Biochemist: The target is a 4Fe-4S ferredoxin-type domain-containing protein from Eubacteriales.

Target sequence: MKELFYPDKEKCIRCRWCAEICPMGVIDLTKDGYPTPVEEAFNLCINCGYCVDVCESAAFYHAVRKRNTTSKAAKKRLQRKREVNKLLGKPYKRL

Starting minibinder sequence: PSEEEKQLILDILVEFMGFIVREIVKEVKKDPSLSEKEKKIIIRILKNIFIKFKNDVKRILAQQ

Structure prediction before any mutation:
Amino acid sequence: MKELFYPDKEKCIRCRWCAEICPMGVIDLTKDGYPTPVEEAFNLCINCGYCVDVCESAAFYHAVRKRNTTSKAAKKRLQRKREVNKLLGKPYKRL
Amino acid sequence: PSEEEKQLILDILVEFMGFIVREIVKEVKKDPSLSEKEKKIIIRILKNIFIKFKNDVKRILAQQ
Repeated sequence: MKELFYPDKEKCIRCRWCAEICPMGVIDLTKDGYPTPVEEAFNLCINCGYCVDVCESAAFYHAVRKRNTTSKAAKKRLQRKREVNKLLGKPYKRL
Repeated sequence: PSEEEKQLILDILVEFMGFIVREIVKEVKKDPSLSEKEKKIIIRILKNIFIKFKNDVKRILAQQ
């Protein structure tokens, strides 16, 4: 069976942006800092593609979504999420 | 509203709904009366509701 998503470990710079941007909080990090799905990920993922789009090294592969190289929506969302969390005093948390 | 303002509203709503969904999932995972199958079903229903809500908001904003 295909995984929901996986990194190309040779391209991944372990920036954690994919995990941070996920609206459903279903991207965990391995001990080595690579993205991996949480147990609930297949049932909770909304296939939005933010994780693929935000990866500047093009190292994030998703079973349903291909990287959109022309959209800046993912970067804007990440910036806005950081601003909101700063105002609320709540850093990102996954499930 | 501008396209940027519409995207801001959508992003804020998505963040709030994501928080709510994550809190519900935590409670579902702790519930000893639920089987693992029941937990998966509830979580999938939450996802479908979230997707419908997000799409409805997008449609309403597009009408502005």

All structures and changes in binding here come from computation, not measurement. In the first trial, what does the binder edit D11W do?

Structural biologist: It is predicted to bind worse. D11, on the binder's first helix, lies against target R77 and R80 and forms a salt bridge with R80. Tryptophan gives up that charge pairing, a plausible cost, though the variant cannot be placed reliably. The starting design remains the template.

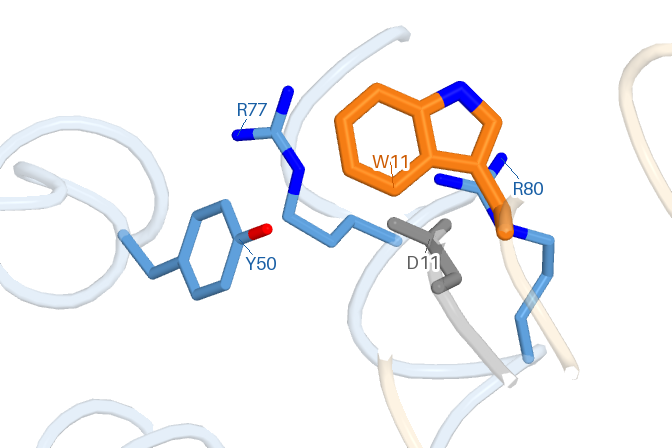
D11W with target Y50, R77 and R80, showing the old side chain in gray, the new one in orange and target residues in blue. These views use one predicted model apiece and draw its polar contacts as dashes; some don't hold up in repeat predictions, and the text doesn't count them.

Biochemist: What about reversing a charge with K29D?

Structural biologist: It ranks about the same, so the template keeps lysine. The salt bridge to target E40 disappears, and aspartate finds no lasting partner. Binder V25 and I43 also lose contact with target L44. That bridge appears dispensable.

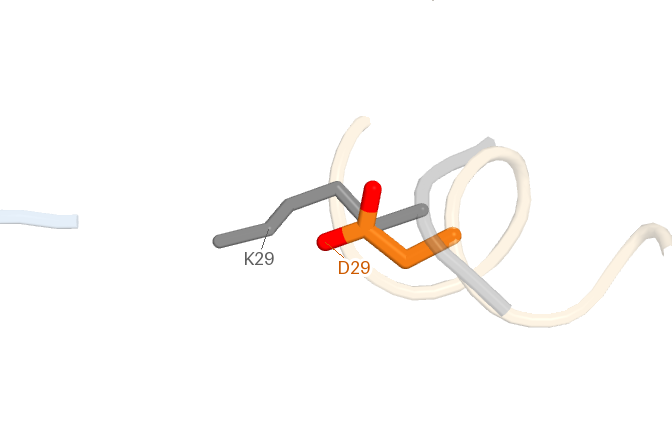
K29D, with the old binder superimposed on the new pose.

Biochemist: How does F19W fare?

Structural biologist: The modelled interface improves, and this becomes the template. Phenylalanine only grazes target K90, whereas tryptophan rests against it, and binder F16 gains contact with target L88. The larger ring probably offers more surface to the lysine's hydrocarbon stem.

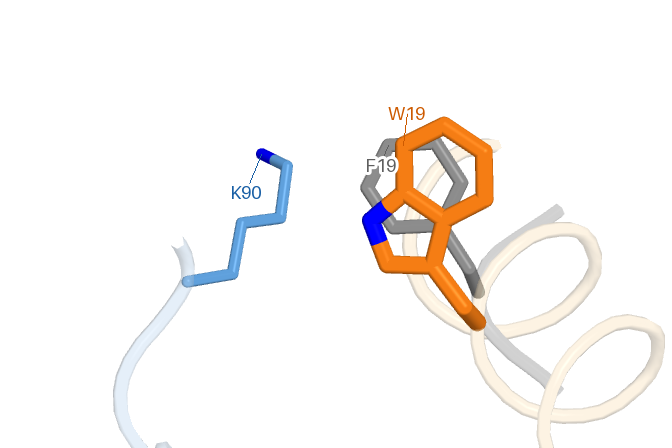
F19W beside target K90.

Biochemist: And V25F?

Structural biologist: Predicted binding is essentially unchanged, and valine stays. Phenylalanine keeps valine's contacts with target L44 and L95 and reaches E40. Binder K47 and K54 gain contacts too, but binder F16 leaves target L88, so gains and losses may cancel.

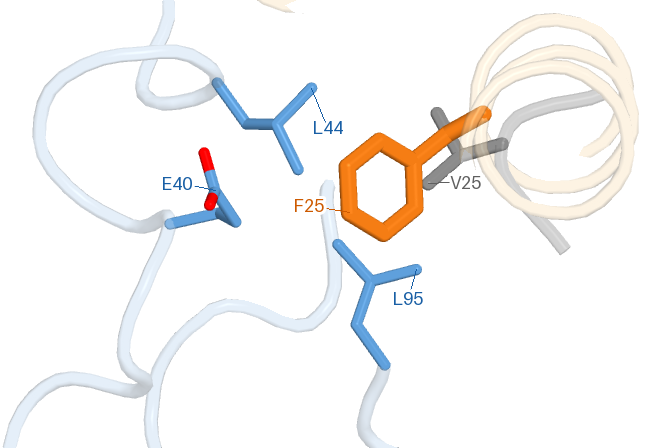
V25F with target E40, L44 and L95.

Biochemist: What does V25M do at the same position?

Structural biologist: It ranks worse and is dropped. Methionine touches target L44 but not L95, and binder F16 again loses target L88. Unlike phenylalanine, this flexible chain brings no new contacts that might compensate.

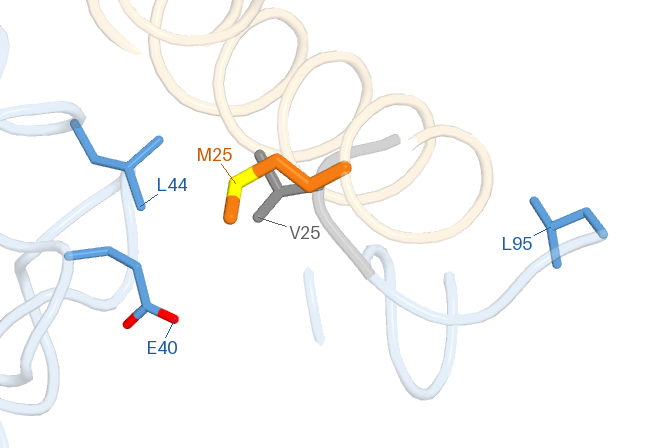
V25M with target E40, L44 and L95.

Biochemist: What happens with V21L?

Structural biologist: The modelled interaction gets weaker, so valine stays. Either residue meets target M24, but with leucine, F50 on the binder's second helix loses its own contact with M24, among other shifts. The longer side chain may crowd a shared patch.

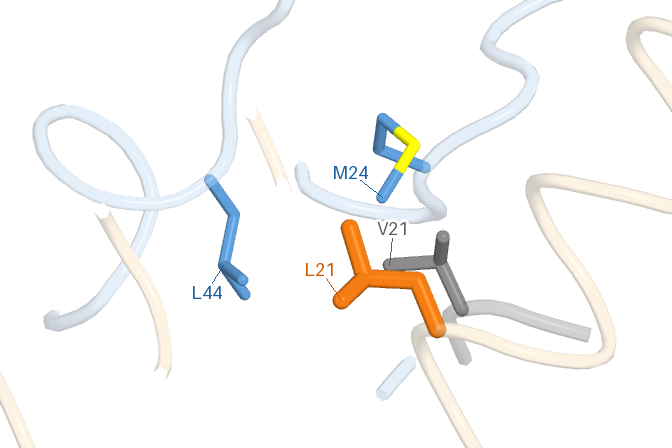
V21L with target M24 and L44.

Biochemist: How about F16W?

Structural biologist: That variant is less likely to bind, by the model, and is set aside. Both rings lie against target L88, but binder D11 loses a salt bridge to target R77. Perhaps the extra bulk nudges the binder's helix out of position.

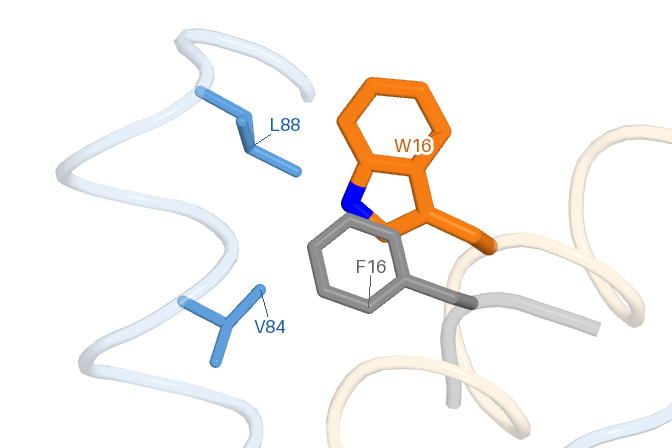
F16W with target V84 and L88.

Biochemist: What comes of L8K?

Structural biologist: It is predicted to bind better and joins F19W in the template. Lysine lies along target R80 just as leucine does, while binder K54 gains contact with target Y50. Lysine's long stem could preserve packing while its charge reaches water, but the contacts don't clearly explain a gain beside an arginine.

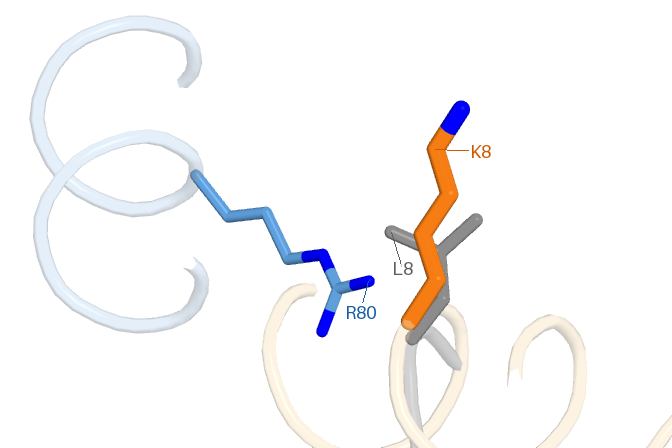
L8K beside target R80.

Biochemist: And adding a carbon with V14I?

Structural biologist: It ranks far worse, leaving the template as it is. Isoleucine still touches target P23 and Y50. Although some contacts form elsewhere, packing is lost between binder D11 and target R80, binder I12 and target V84, and binder F50 and target P23. This suggests a tight site where extra volume displaces the neighbours.

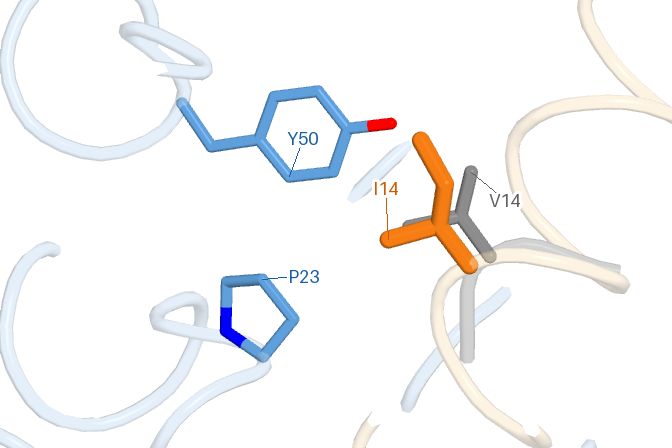
V14I with target P23 and Y50.

Biochemist: Where does I12F land?

Structural biologist: The modelled interface deteriorates sharply, so isoleucine stays. The ring keeps the contact with target V84, but binder F16 loses target V84 and L88, and binder D11 no longer rests on target R77. A bulky residue one helical turn from F16 may get in its way.

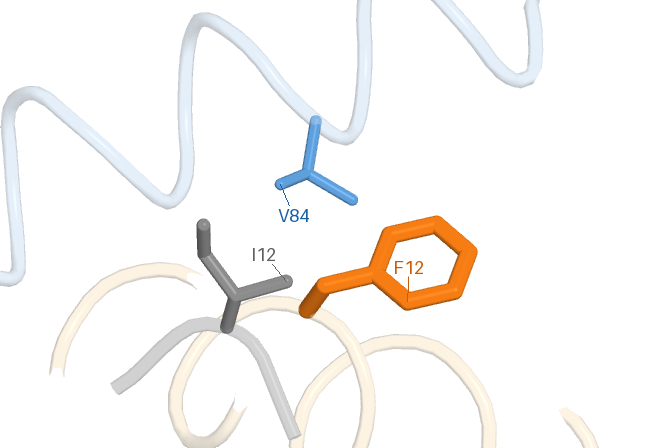
I12F beside target V84.

Biochemist: Back at binder position 14, what about V14L?

Structural biologist: It is predicted to bind worse and isn't kept. Leucine loses target P23 and only brushes Y50, while binder F50 and K54 lose their respective contacts with those residues. With isoleucine also disfavored, valine's smaller size seems to suit this spot.

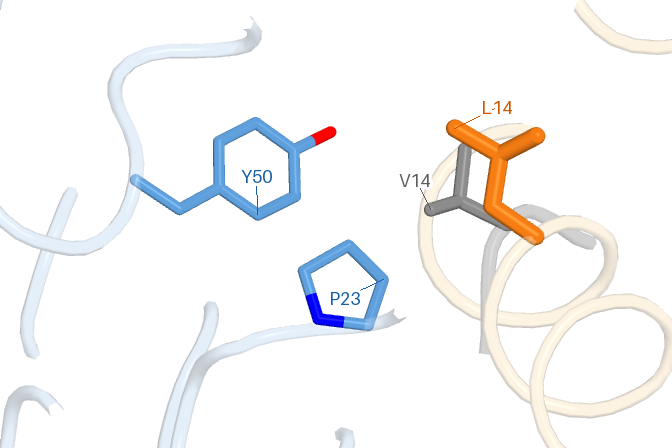
V14L with target P23 and Y50.

Biochemist: What does R22F change?

Structural biologist: The ranking holds about level, and arginine stays. It touches target M24 and L95 and hydrogen-bonds to the backbone of P23, but sits near the target's positive K81. Phenylalanine instead leans on target R94, and binder W19 gains a hydrogen bond to target N85. It looks like an even trade.

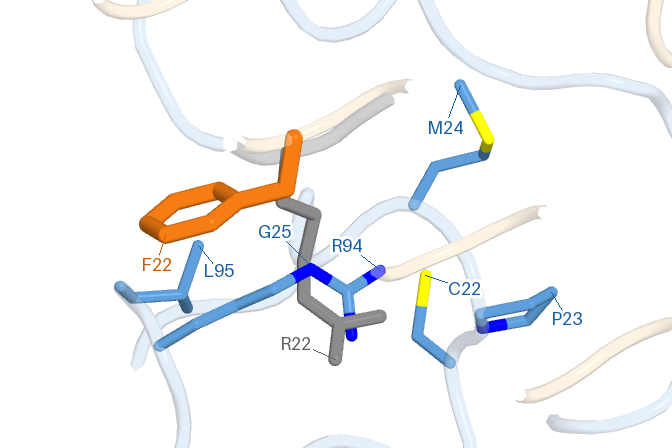
R22F with target P23, M24, R94 and L95 among the surrounding residues.

Biochemist: And E15F?

Structural biologist: The modelled interaction gets much stronger, making this the new template. Glutamate touches target K81 and V84 and forms a salt bridge with K81. Phenylalanine gives up the bridge but nestles among target I21, P23, Y50, R77, R80, K81 and V84. Those nonpolar and aromatic groups, together with the stems of the basic residues, apparently make a pocket better suited to a ring than a carboxylate. Among other shifts, binder R22 moves its hydrogen bond from the backbone of target P23 to that of K93.

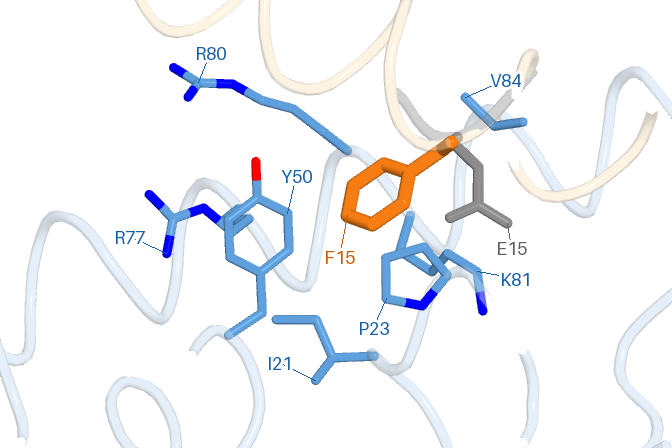
E15F with target I21, P23, Y50, R77, R80, K81 and V84.

Biochemist: How does I12V compare with that template?

Structural biologist: There is no clear change in predicted binding, so isoleucine is retained. The shorter valine hardly reaches target V84, which suggests that close packing there isn't essential.

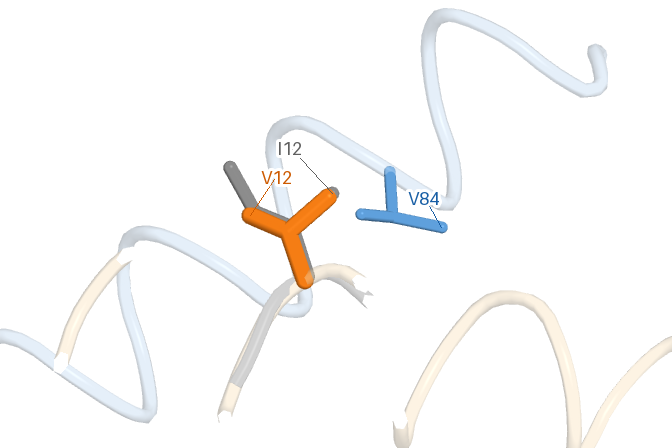
I12V beside target V84.

Biochemist: And I12K?

Structural biologist: By the model, it is far less likely to bind, and it is discarded. Isoleucine rests on target V84, but the lysine variant has no dependable pose to compare. A charge may be poorly tolerated against that nonpolar surface.

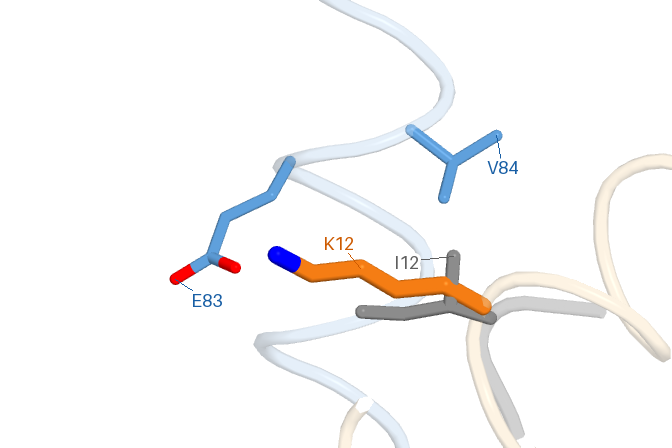
I12K, superimposed on the earlier design's pose, with target E83 and V84.

Biochemist: What happens with W19Y?

Structural biologist: It ranks much the same, so tryptophan stays. In this template, tryptophan contacts target L88, while tyrosine touches both L88 and K90. Either ring seems able to cover this area.

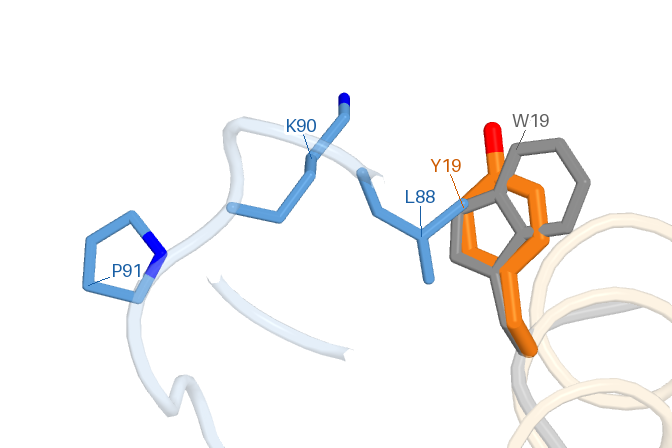
W19Y with target L88, K90 and P91.

Biochemist: Which design ranks best overall?

Structural biologist: The one carrying L8K/E15F/F19W. It is predicted to bind far better than the start, and its interface is modelled with confidence.

Its sequence is: PSEEEKQKILDILVFFMGWIVREIVKEVKKDPSLSEKEKKIIIRILKNIFIKFKNDVKRILAQQ

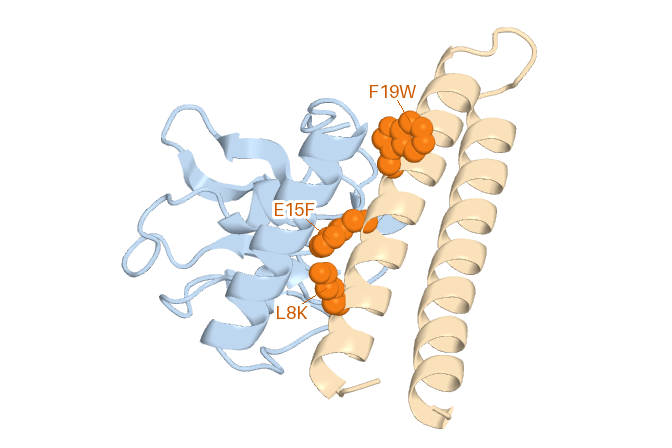
The whole final complex, with the target in pale blue, the binder in pale orange and the side chains of L8K/E15F/F19W as orange spheres.

Biochemist: So what does this target want from a binder?

Structural biologist: Above all, the predictions favor phenylalanine at binder position 15, filling the pocket between target P23, Y50 and the helix bearing R77 to V84. Around it on the binder's first helix, they favor compact valines at 14 and 21, isoleucine or valine at 12, phenylalanine at 16, and tryptophan or tyrosine at 19. Lysine is preferred to leucine at 8, and valine or phenylalanine serves at 25.

In the model, the binder's acidic residues complement that basic target helix: E4 pairs with target K76, and D11 with target R77 and R80. The binder's second helix adds nonpolar contacts from I43, F50 and I51 to the target's M24, L44 and I46 patch, plus hydrogen bonds from binder K47 to the target backbone, though no trial edits those positions.

Binder positions 22 and 29 tolerate the edits tried. The predictions argue against tryptophan at 11 or 16, lysine or phenylalanine at 12, methionine at 25, and larger side chains at 14 or 21. Added bulk seems to pay where it reaches unused target surface, and to cost where it disturbs a neighbour's contacts.